User: A lysine sits on a loop between two strands of my target, a helix-turn-helix domain-containing protein from Bacillales, facing an antibody Fv.

The target is: MLNISLDENELKKLALEEVRKRVEEIEEGMFLIDTKELCRLLSLSRPTVEKLFIYDPNFPSMRVGKKWIFHRKEVEEYIKRWSIDVRKKGGNVECD

The starting Fv is: VH: QVKLVQSGAEVKKPGASVKVSCKASGYTFTSYYIAWVRQAPGQGLEWIGEINPNGGETNYAQKFQGRATMTADTSTSTVYMELSSLRSEDTAVYYCARELGGDDIFDVWGQGTTVTVSS VL: DIQMTQSPSSLSASVGDRVTITCQASQDIDGDLNWYQQKPGKAPKLLIYYADELQSGVPSRFSGSGSGTDYTFTISSLQPEDIATYYCQQDYGLPSTFGGGTKVEIK

Predicted starting complex, target first:
């Protein structure tokens, strides 16, 4: 009976697809973060994060009720672009 | 400098209403919610509610729903809190406080307004 | 509503002593806890936010820690100017709620 040998290749493919689905679900489950989490993600103080990002209309923030909520993946993408710009300007950011 | 200045002390009879003002200065008024917190004599702090000066959105603690009304006047950078149907247990110091954006972190407080309700 | 249980309600200590105040939430508040100092006749003053972040201008002898439901405020070396009532406050949910306060006095 060779269902097992045909199933072996199909099982590997199905297992890889299931792993990929679980990774996507985990990423989606960590989808939204609040201001406290944003500060910790960026390793910056709250005053700095407010001054540089939260009130910038180009930063990927949203309000849910009164609360600031951020899409983690969009923040990461924004920070990649922002860091490139910072390095082009000599690697120094003035907050004052 | 960021500053909240409140109106003066009030003495009221039971059943009356009181309206307390809180004038903000030194920051962009419409960017921060203002909360109201009270403190009865010898007691702790009690959150009443909050207002977004941008558009006038409010949230009230259930205990004050229907009795507290908050409004904002952007032309004078002033918020108001009116408490109706006053009782003796409403005797307290009433504080306004600025909330750090999106959180109930009260980083700047007004000086307080004493409201006394006595028959 | 989220209940905040603060202890002790009062304490007396000597200058230079380490002072510890605790605050327990009725549910997990994910570190959304702030500490305030209030001196008689004055408005409260923010000392600590996000459980452990010191507000600008606050002396380093003040600190906070904790997670979940259990939080601690510490004065590492009590000074005469630290005589006050201290309050914890959760900002996880509405209504925001405060602990009952801890009155700190000097022996």
């Amino acid at each position: 009976m060779l269902n097992i040998s045909l199933d072996e290749n199909e099982l590997k493919k199905l297992a890889l697809e299931e792993v990929r689905k679980r990774v996507e679900e985990i990423e989606e489950g960590m989808f939204l973060i609040d201001t406290k989490e944003l500060c910790r993600l960026l390793s910056l103080s709250r005053p700095t994060v407010e001054k540089l990002f939260i009130y910038d209309p180009n930063f990927p923030s949203m309000r849910v009720g009164k609360k600031w909520i951020f899409h983690r993946k969009e923040v990461e993408e924004y920070i990649k672009r922002w860091s490139i710009d910072v390095r082009k300007k000599g690697g120094n950011v003035e907050c004052d | 400098q960021v500053k909240l200045v409140q109106s003066g002390a009030e003495v009221k009879k039971p059943g009356a209403s009181v309206k307390v003002s809180c004038k903000a200065s030194g920051y962009t008024f419409t960017s921060y919610y203002i909360a109201w917190v009270r403190q009865a004599p010898g007691q702790g702090l009690e959150w009443i509610g909050e207002i977004n000066p941008n558009g006038g959105e409010t949230n009230y603690a259930q205990k004050f729903q229907g009795r507290a009304t908050m409004t904002a006047d952007t032309s004078t950078s002033t918020v108001y809190m009116e408490l109706s149907s006053l009782r003796s247990e409403d005797t307290a110091v009433y504080y306004c406080a600025r909330e750090l954006g999106g959180d109930d972190i009260f980083d700047v407080w007004g000086q307080g307004t004493t409201v006394t309700v006595s028959s | 509503d989220i209940q905040m249980t603060q202890s002790p309600s009062s304490l007396s200590a000597s200058v230079g002593d380490r002072v510890t105040i605790t605050c327990q939430a009725s549910q997990d508040i994910d570190g959304d806890l702030n500490w305030y100092q209030q001196k008689p006749g004055k408005a409260p003053k923010l000392l600590i936010y996000y459980a452990d972040e010191l507000q600008s201008g606050v002396p380093s002898r003040f600190s906070g820690s904790g997670s979940g439901t259990d939080y601690t405020f510490t004065i590492s070396s009590l000074q005469p100017e630290d005589i006050a009532t201290y309050y914890c406050q959760q900002d996880y949910g509405l209504p925001s709620t405060f602990g009952g306060g801890t009155k700190v006095e000097i022996k």

What surrounds that lysine?

Advisor: Lys66 meets heavy-chain Tyr33, Glu50, Glu99 and Asp104. Numbering is sequential along each chain, and residues without a chain label are the target's. All structures and binding effects here are computed, not measured.

User: The first candidate combines heavy-chain Y33F, G102T and D104L with light-chain D32A. The old residues respectively pack on Lys66, graze Trp68 and its neighbors, and pair with Lys66 and Lys36. What happens?

Advisor: Predicted binding is far weaker, with no reliable pose. Removing two salt bridges may contribute. The start remains the parent, the best design so far.

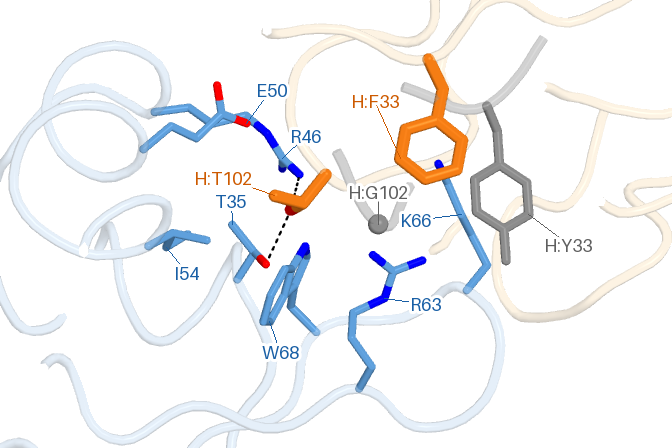
Heavy-chain G102T and Y33F near Lys66 and Trp68, with old side chains gray, new ones orange and target residues blue. These views use one predicted model apiece and draw its polar contacts as dashes; some don't hold up in repeat predictions, and the text doesn't count them.

User: What about heavy-chain L100V with light-chain G31D, D32Y and Q55E? Heavy-chain Leu100 packs on Arg46. Light-chain Gly31 brushes Lys36, light-chain Asp32 pairs with Lys36 near Asp34, and light-chain Gln55 has no steady partner.

Advisor: Predicted affinity rises sharply, making this the parent. Heavy-chain Val100 still packs on Arg46. Light-chain Asp31 and Glu55 form salt bridges with Arg40 and Arg46, while light-chain Tyr32 hydrogen-bonds to Asp34 and packs on it and Lys36. New charge pairs and relief of acid-acid repulsion probably outweigh Arg46's other lost polar contacts, though no substitution earns the credit alone.

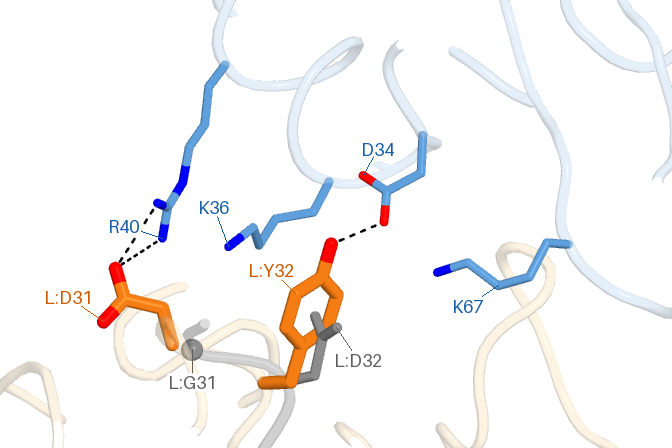
Light-chain D32Y and G31D beside Asp34, Lys36 and Arg40.

User: And heavy-chain Y32V and G102W with light-chain D31V and E55Q? The heavy-chain tyrosine packs on Tyr55, the glycine skims Trp68, and the acids hold Arg40 and Arg46.

Advisor: Computed binding drops steeply, leaving the pose uncertain. Both arginines lose an acidic partner, and tryptophan may not fit.

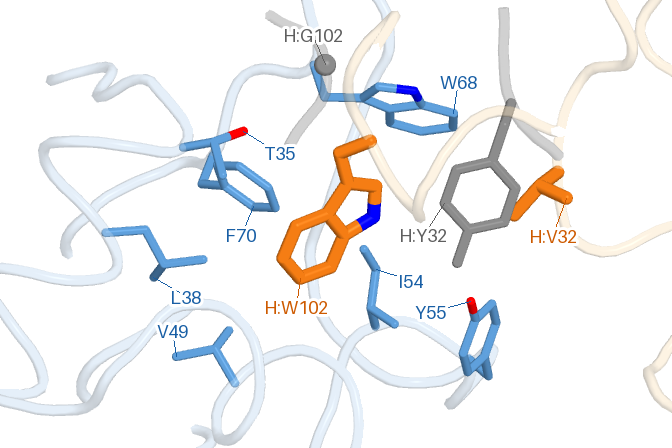
Heavy-chain G102W and Y32V near Tyr55 and Trp68.

User: Take heavy-chain Y32R, G101R and D103Q. The tyrosine touches Tyr55, the glycine's backbone bonds to the target's Thr35 and Glu50, and the aspartate pairs with Lys67.

Advisor: This is expected to reduce affinity greatly, and no dependable pose emerges. Added positive charge plausibly suits this basic surface poorly.

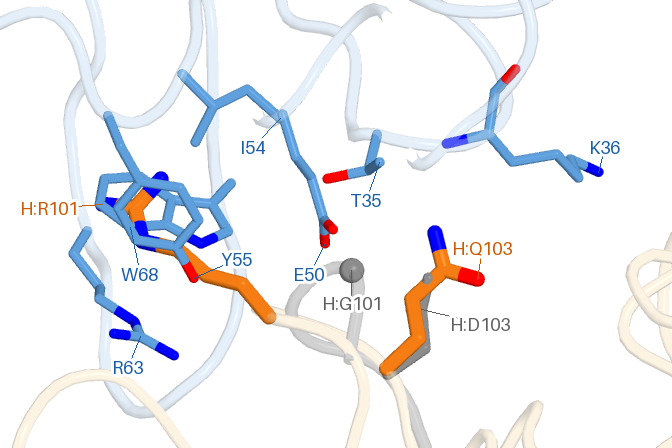
Heavy-chain G101R and D103Q, overlaid on the parent's pose, near Thr35 and the target's Glu50.

User: How does heavy-chain V100P fare with light-chain D31G and Y32A? The originals contact Arg46, Arg40, and Asp34 with Lys36, respectively.

Advisor: Predicted binding is much weaker. Proline still packs on Arg46, but the small light-chain replacements only graze Lys36, and light-chain Asp30 loses its salt bridge there. Those losses probably matter.

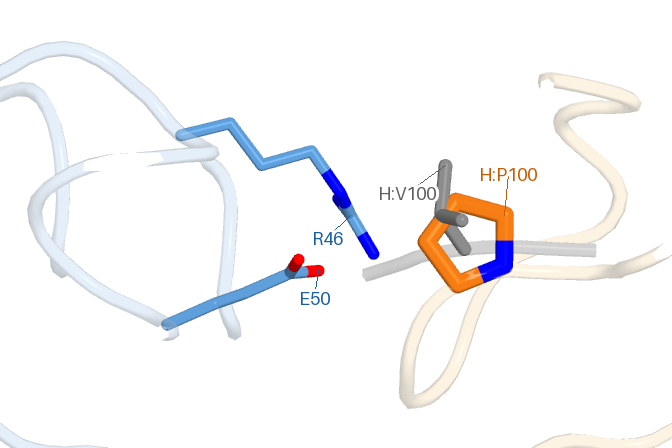
Heavy-chain V100P beside the target's Arg46 and Glu50.

User: Suppose heavy-chain Y32F, at the Tyr55 contact, joins light-chain D31S and Y32E, at the Arg40 and Asp34 contacts?

Advisor: Predicted affinity falls. Phenylalanine keeps the Tyr55 packing, but serine gives up Arg40. Glutamate pairs with Lys36 while sitting near Asp34, which likely restores the starting design's repulsion.

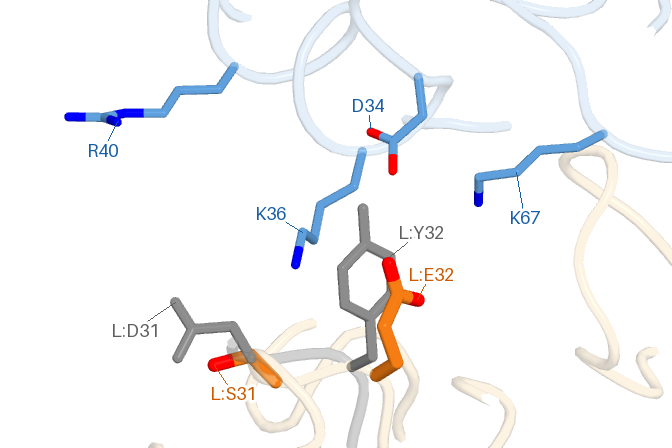
Light-chain Y32E and D31S near Asp34, Lys36 and Arg40.

User: Consider heavy-chain E99S, G101D and D103H with light-chain D31T. The old acids pair with Lys66, Lys67 and Arg40, and the glycine's backbone bonds to Thr35.

Advisor: Computed binding goes down a long way, without a trustworthy pose. Giving up three salt bridges is a plausible cause.

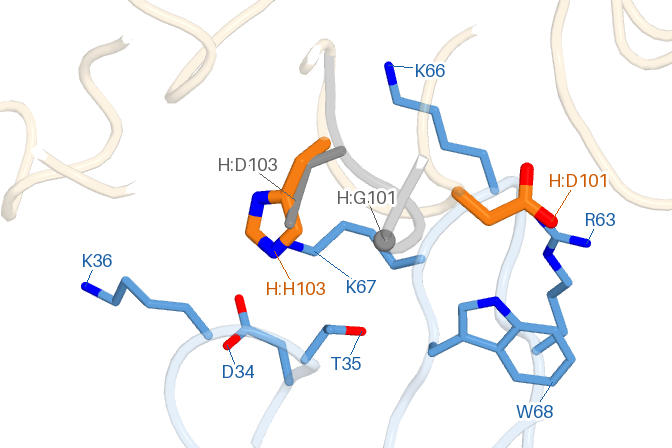
Heavy-chain G101D and D103H, overlaid on the parent's pose, near Thr35 and Lys67.

User: What of heavy-chain Y33L, G102N and D103Y with light-chain Y32L? These replace contacts with Lys66, Trp68 (faintly), Lys67 and Asp34.

Advisor: Expect a large reduction in affinity, with the placement unresolved. Leucine cannot supply the hydrogen bond to Asp34, nor tyrosine the salt bridge to Lys67, which may explain part of it.

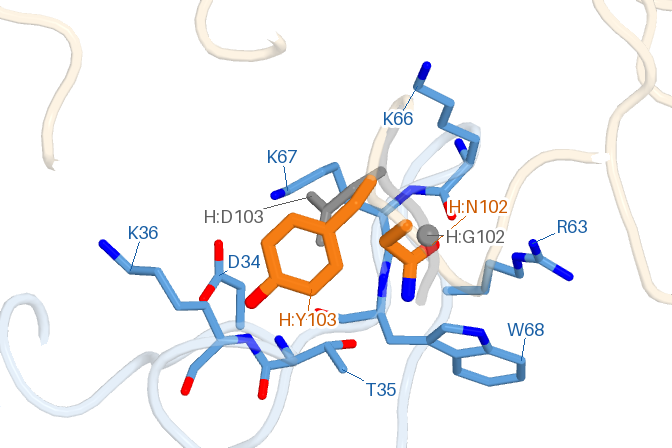
Heavy-chain G102N and D103Y, overlaid on the parent's pose, near Lys67 and Trp68.

User: How about heavy-chain E50D with light-chain Y49Q and E53D? The heavy-chain glutamate packs and pairs with Lys66, the framework tyrosine packs on Arg46 and bonds to its backbone, and the light-chain glutamate lacks a steady contact.

Advisor: Predicted binding is stronger, and this becomes the parent. Heavy-chain Asp50 keeps the salt bridge. Light-chain Gln49 packs on and hydrogen-bonds to Arg46, light-chain Asp53 packs on Ser45 and bonds to Arg46's backbone, and light-chain Tyr50 gains packing on Thr35 and Arg46. Together, the smaller side chains seem to fit more closely around Arg46.

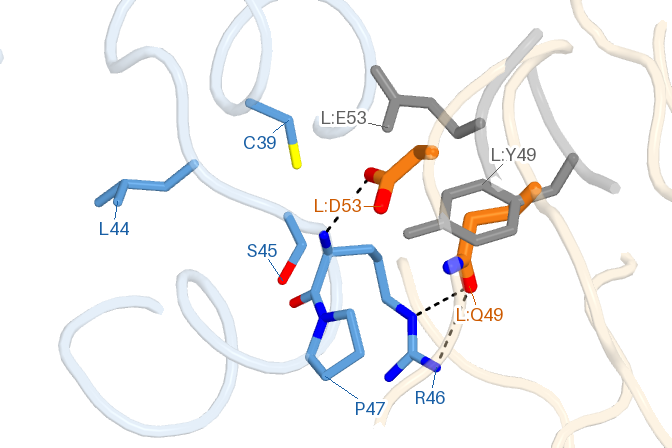
Light-chain Y49Q and E53D beside Ser45 and Arg46.

User: And heavy-chain V100N with light-chain D31E and Y32N, where the parent touches Arg46, Arg40, Asp34 and Lys36?

Advisor: Predicted affinity falls heavily, and the pose is unclear. Glutamate preserves the charge, so lost packing from valine and tyrosine is a reasonable suspect.

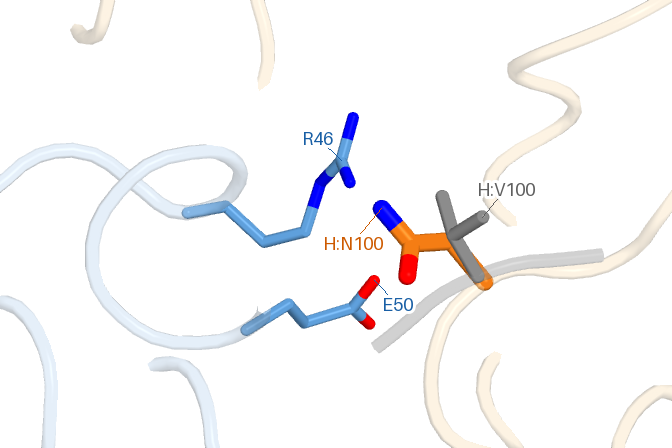
Heavy-chain V100N, overlaid on the parent's pose, near the target's Arg46 and Glu50.

User: What if heavy-chain Y33F, V100P and G102T accompany light-chain Y32A? The originals meet Lys66, Arg46, Trp68 (lightly) and Asp34.

Advisor: Computed binding is far lower, with no settled pose. Proline and alanine appeared earlier with the pose intact, which casts suspicion on the threonine or phenylalanine.

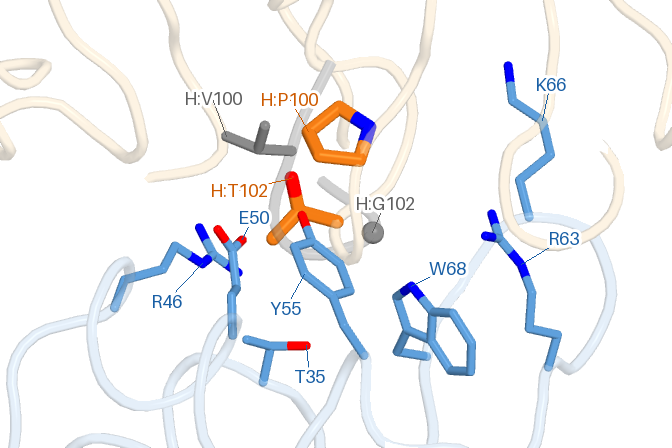
Heavy-chain G102T and V100P near Arg46 and Trp68.

User: Try heavy-chain G102K with light-chain Y32A and D53K. The glycine skims Lys66 and Lys67, the tyrosine bonds to Asp34, and the aspartate contacts Ser45 and Arg46.

Advisor: These are expected to reduce affinity severely, and no convincing pose appears. Both lysines would sit near positive target residues, probably causing repulsion.

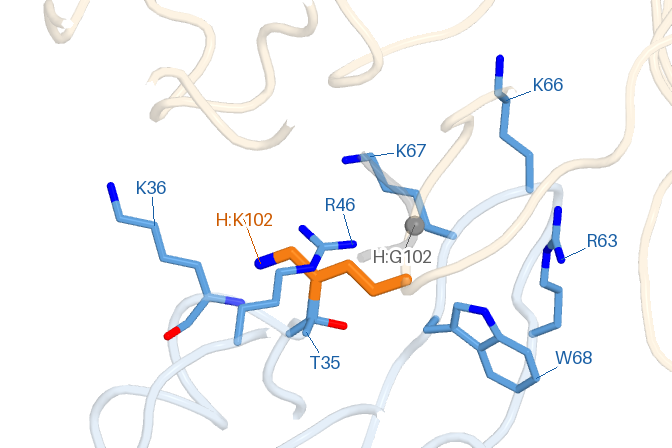
Heavy-chain G102K near Arg63, Lys66 and Lys67.

User: What about heavy-chain Y32S with light-chain Y32F and Y50S? The first tyrosine touches Tyr55, the second Asp34 and Lys36, and the third Thr35, Lys36, Arg40 and Arg46.

Advisor: Predicted binding is far weaker, and the placement is doubtful. Losing two rings and the hydroxyl that likely holds Asp34 could account for it.

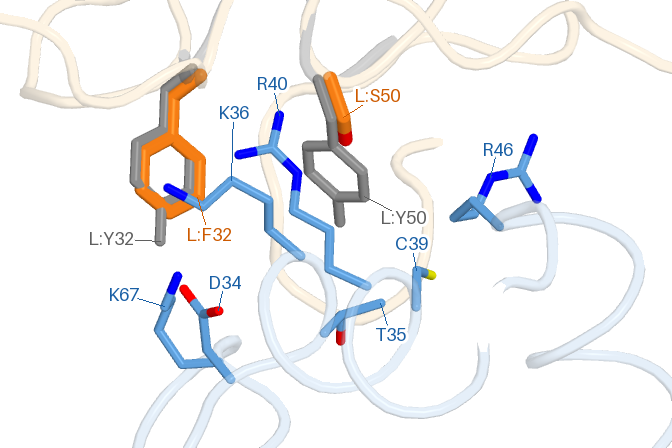
Light-chain Y50S and Y32F, overlaid on the parent's pose, near Asp34, Lys36 and Arg46.

User: And heavy-chain D50P and G102M with light-chain S56A? The aspartate pairs with Lys66, while the glycine and serine only brush Trp68 and Pro47.

Advisor: Predicted affinity plunges, with no firm pose. Proline removes a charge pair and may distort the backbone, while methionine may crowd the interface.

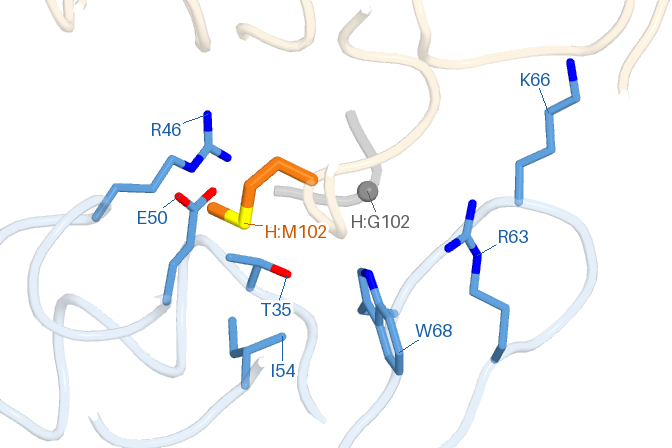
Heavy-chain G102M near Arg63, Lys66 and Trp68.

User: How do light-chain D31N, Y32K and D53I fare, replacing the partners of Arg40, Asp34 and Arg46's backbone?

Advisor: Computed binding goes down sharply. Lysine pairs with Asp34 and packs on Lys36, but lies near Lys67. Asparagine loses Arg40, and isoleucine finds no steady contact. One new salt bridge apparently cannot offset the rest.

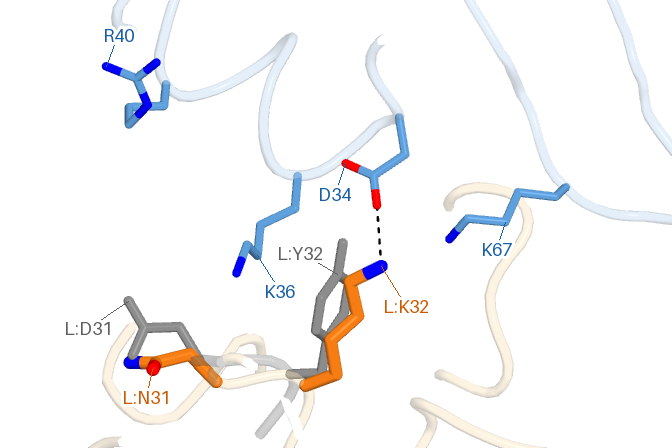
Light-chain Y32K and D31N near Asp34, Arg40 and Lys67.

User: What about heavy-chain Y33F, E99F and G102Q with light-chain D53K? The first three originals touch Lys66, the glycine only faintly, and the aspartate meets Ser45 and Arg46.

Advisor: Predicted binding is much weaker, without a credible pose. Lys66 loses an acid and Arg46 gains a like-charged neighbor, both probably unfavorable.

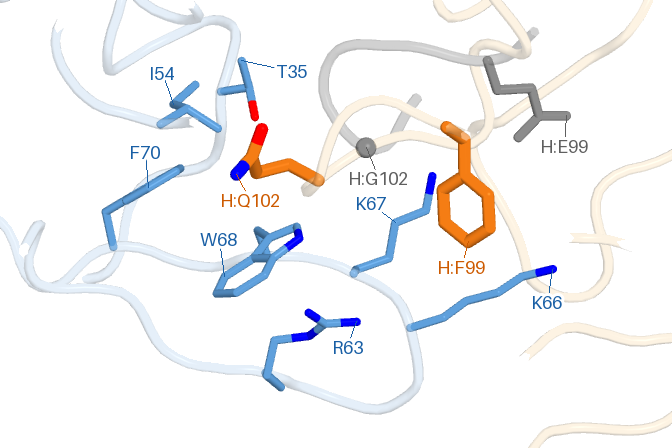
Heavy-chain G102Q and E99F near Lys66 and Trp68.

User: Which design leads overall, and what does this target want?

Advisor: The best carries heavy-chain E50D and L100V with light-chain G31D, D32Y, Y49Q, E53D and Q55E. Its predicted binding is far stronger than the start's, with a confidently modelled interface.

Its sequence is: VH: QVKLVQSGAEVKKPGASVKVSCKASGYTFTSYYIAWVRQAPGQGLEWIGDINPNGGETNYAQKFQGRATMTADTSTSTVYMELSSLRSEDTAVYYCAREVGGDDIFDVWGQGTTVTVSS VL: DIQMTQSPSSLSASVGDRVTITCQASQDIDDYLNWYQQKPGKAPKLLIQYADDLESGVPSRFSGSGSGTDYTFTISSLQPEDIATYYCQQDYGLPSTFGGGTKVEIK

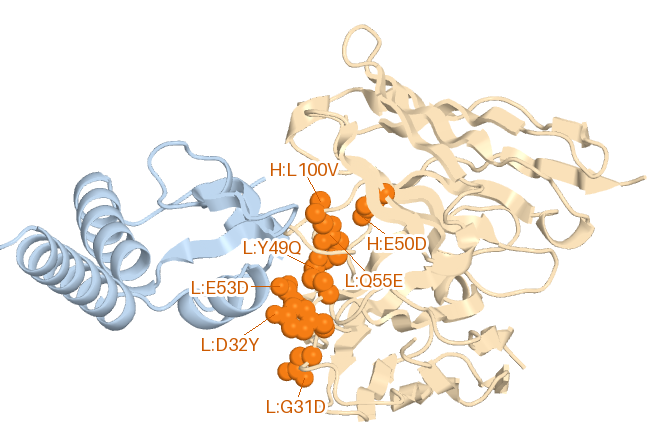
The whole final complex, target pale blue and binder pale orange, with side chains that differ from the start as orange spheres.

The predictions favor acids facing the target's basic residues: heavy-chain 50, 99 and 104 at Lys66, heavy-chain 103 at Lys67, and light-chain 30, 31 and 55 at Lys36, Arg40 and Arg46. Arg46 also suits packing from heavy-chain Val100 and hydrogen bonds from light-chain Gln49 and Asp53. Tyrosines supply packing at heavy-chain 32 and 33 and light-chain 32 and 50, with light-chain Tyr32 fitting against both Asp34 and Lys36.

They disfavor added positive charge, lost salt bridges, an acid at light-chain 32, and side chains on heavy-chain Gly101 or Gly102, where space seems tight. Every candidate replacing either glycine loses a reliable pose, but substitutions always come in groups, so these single-position preferences remain inferences.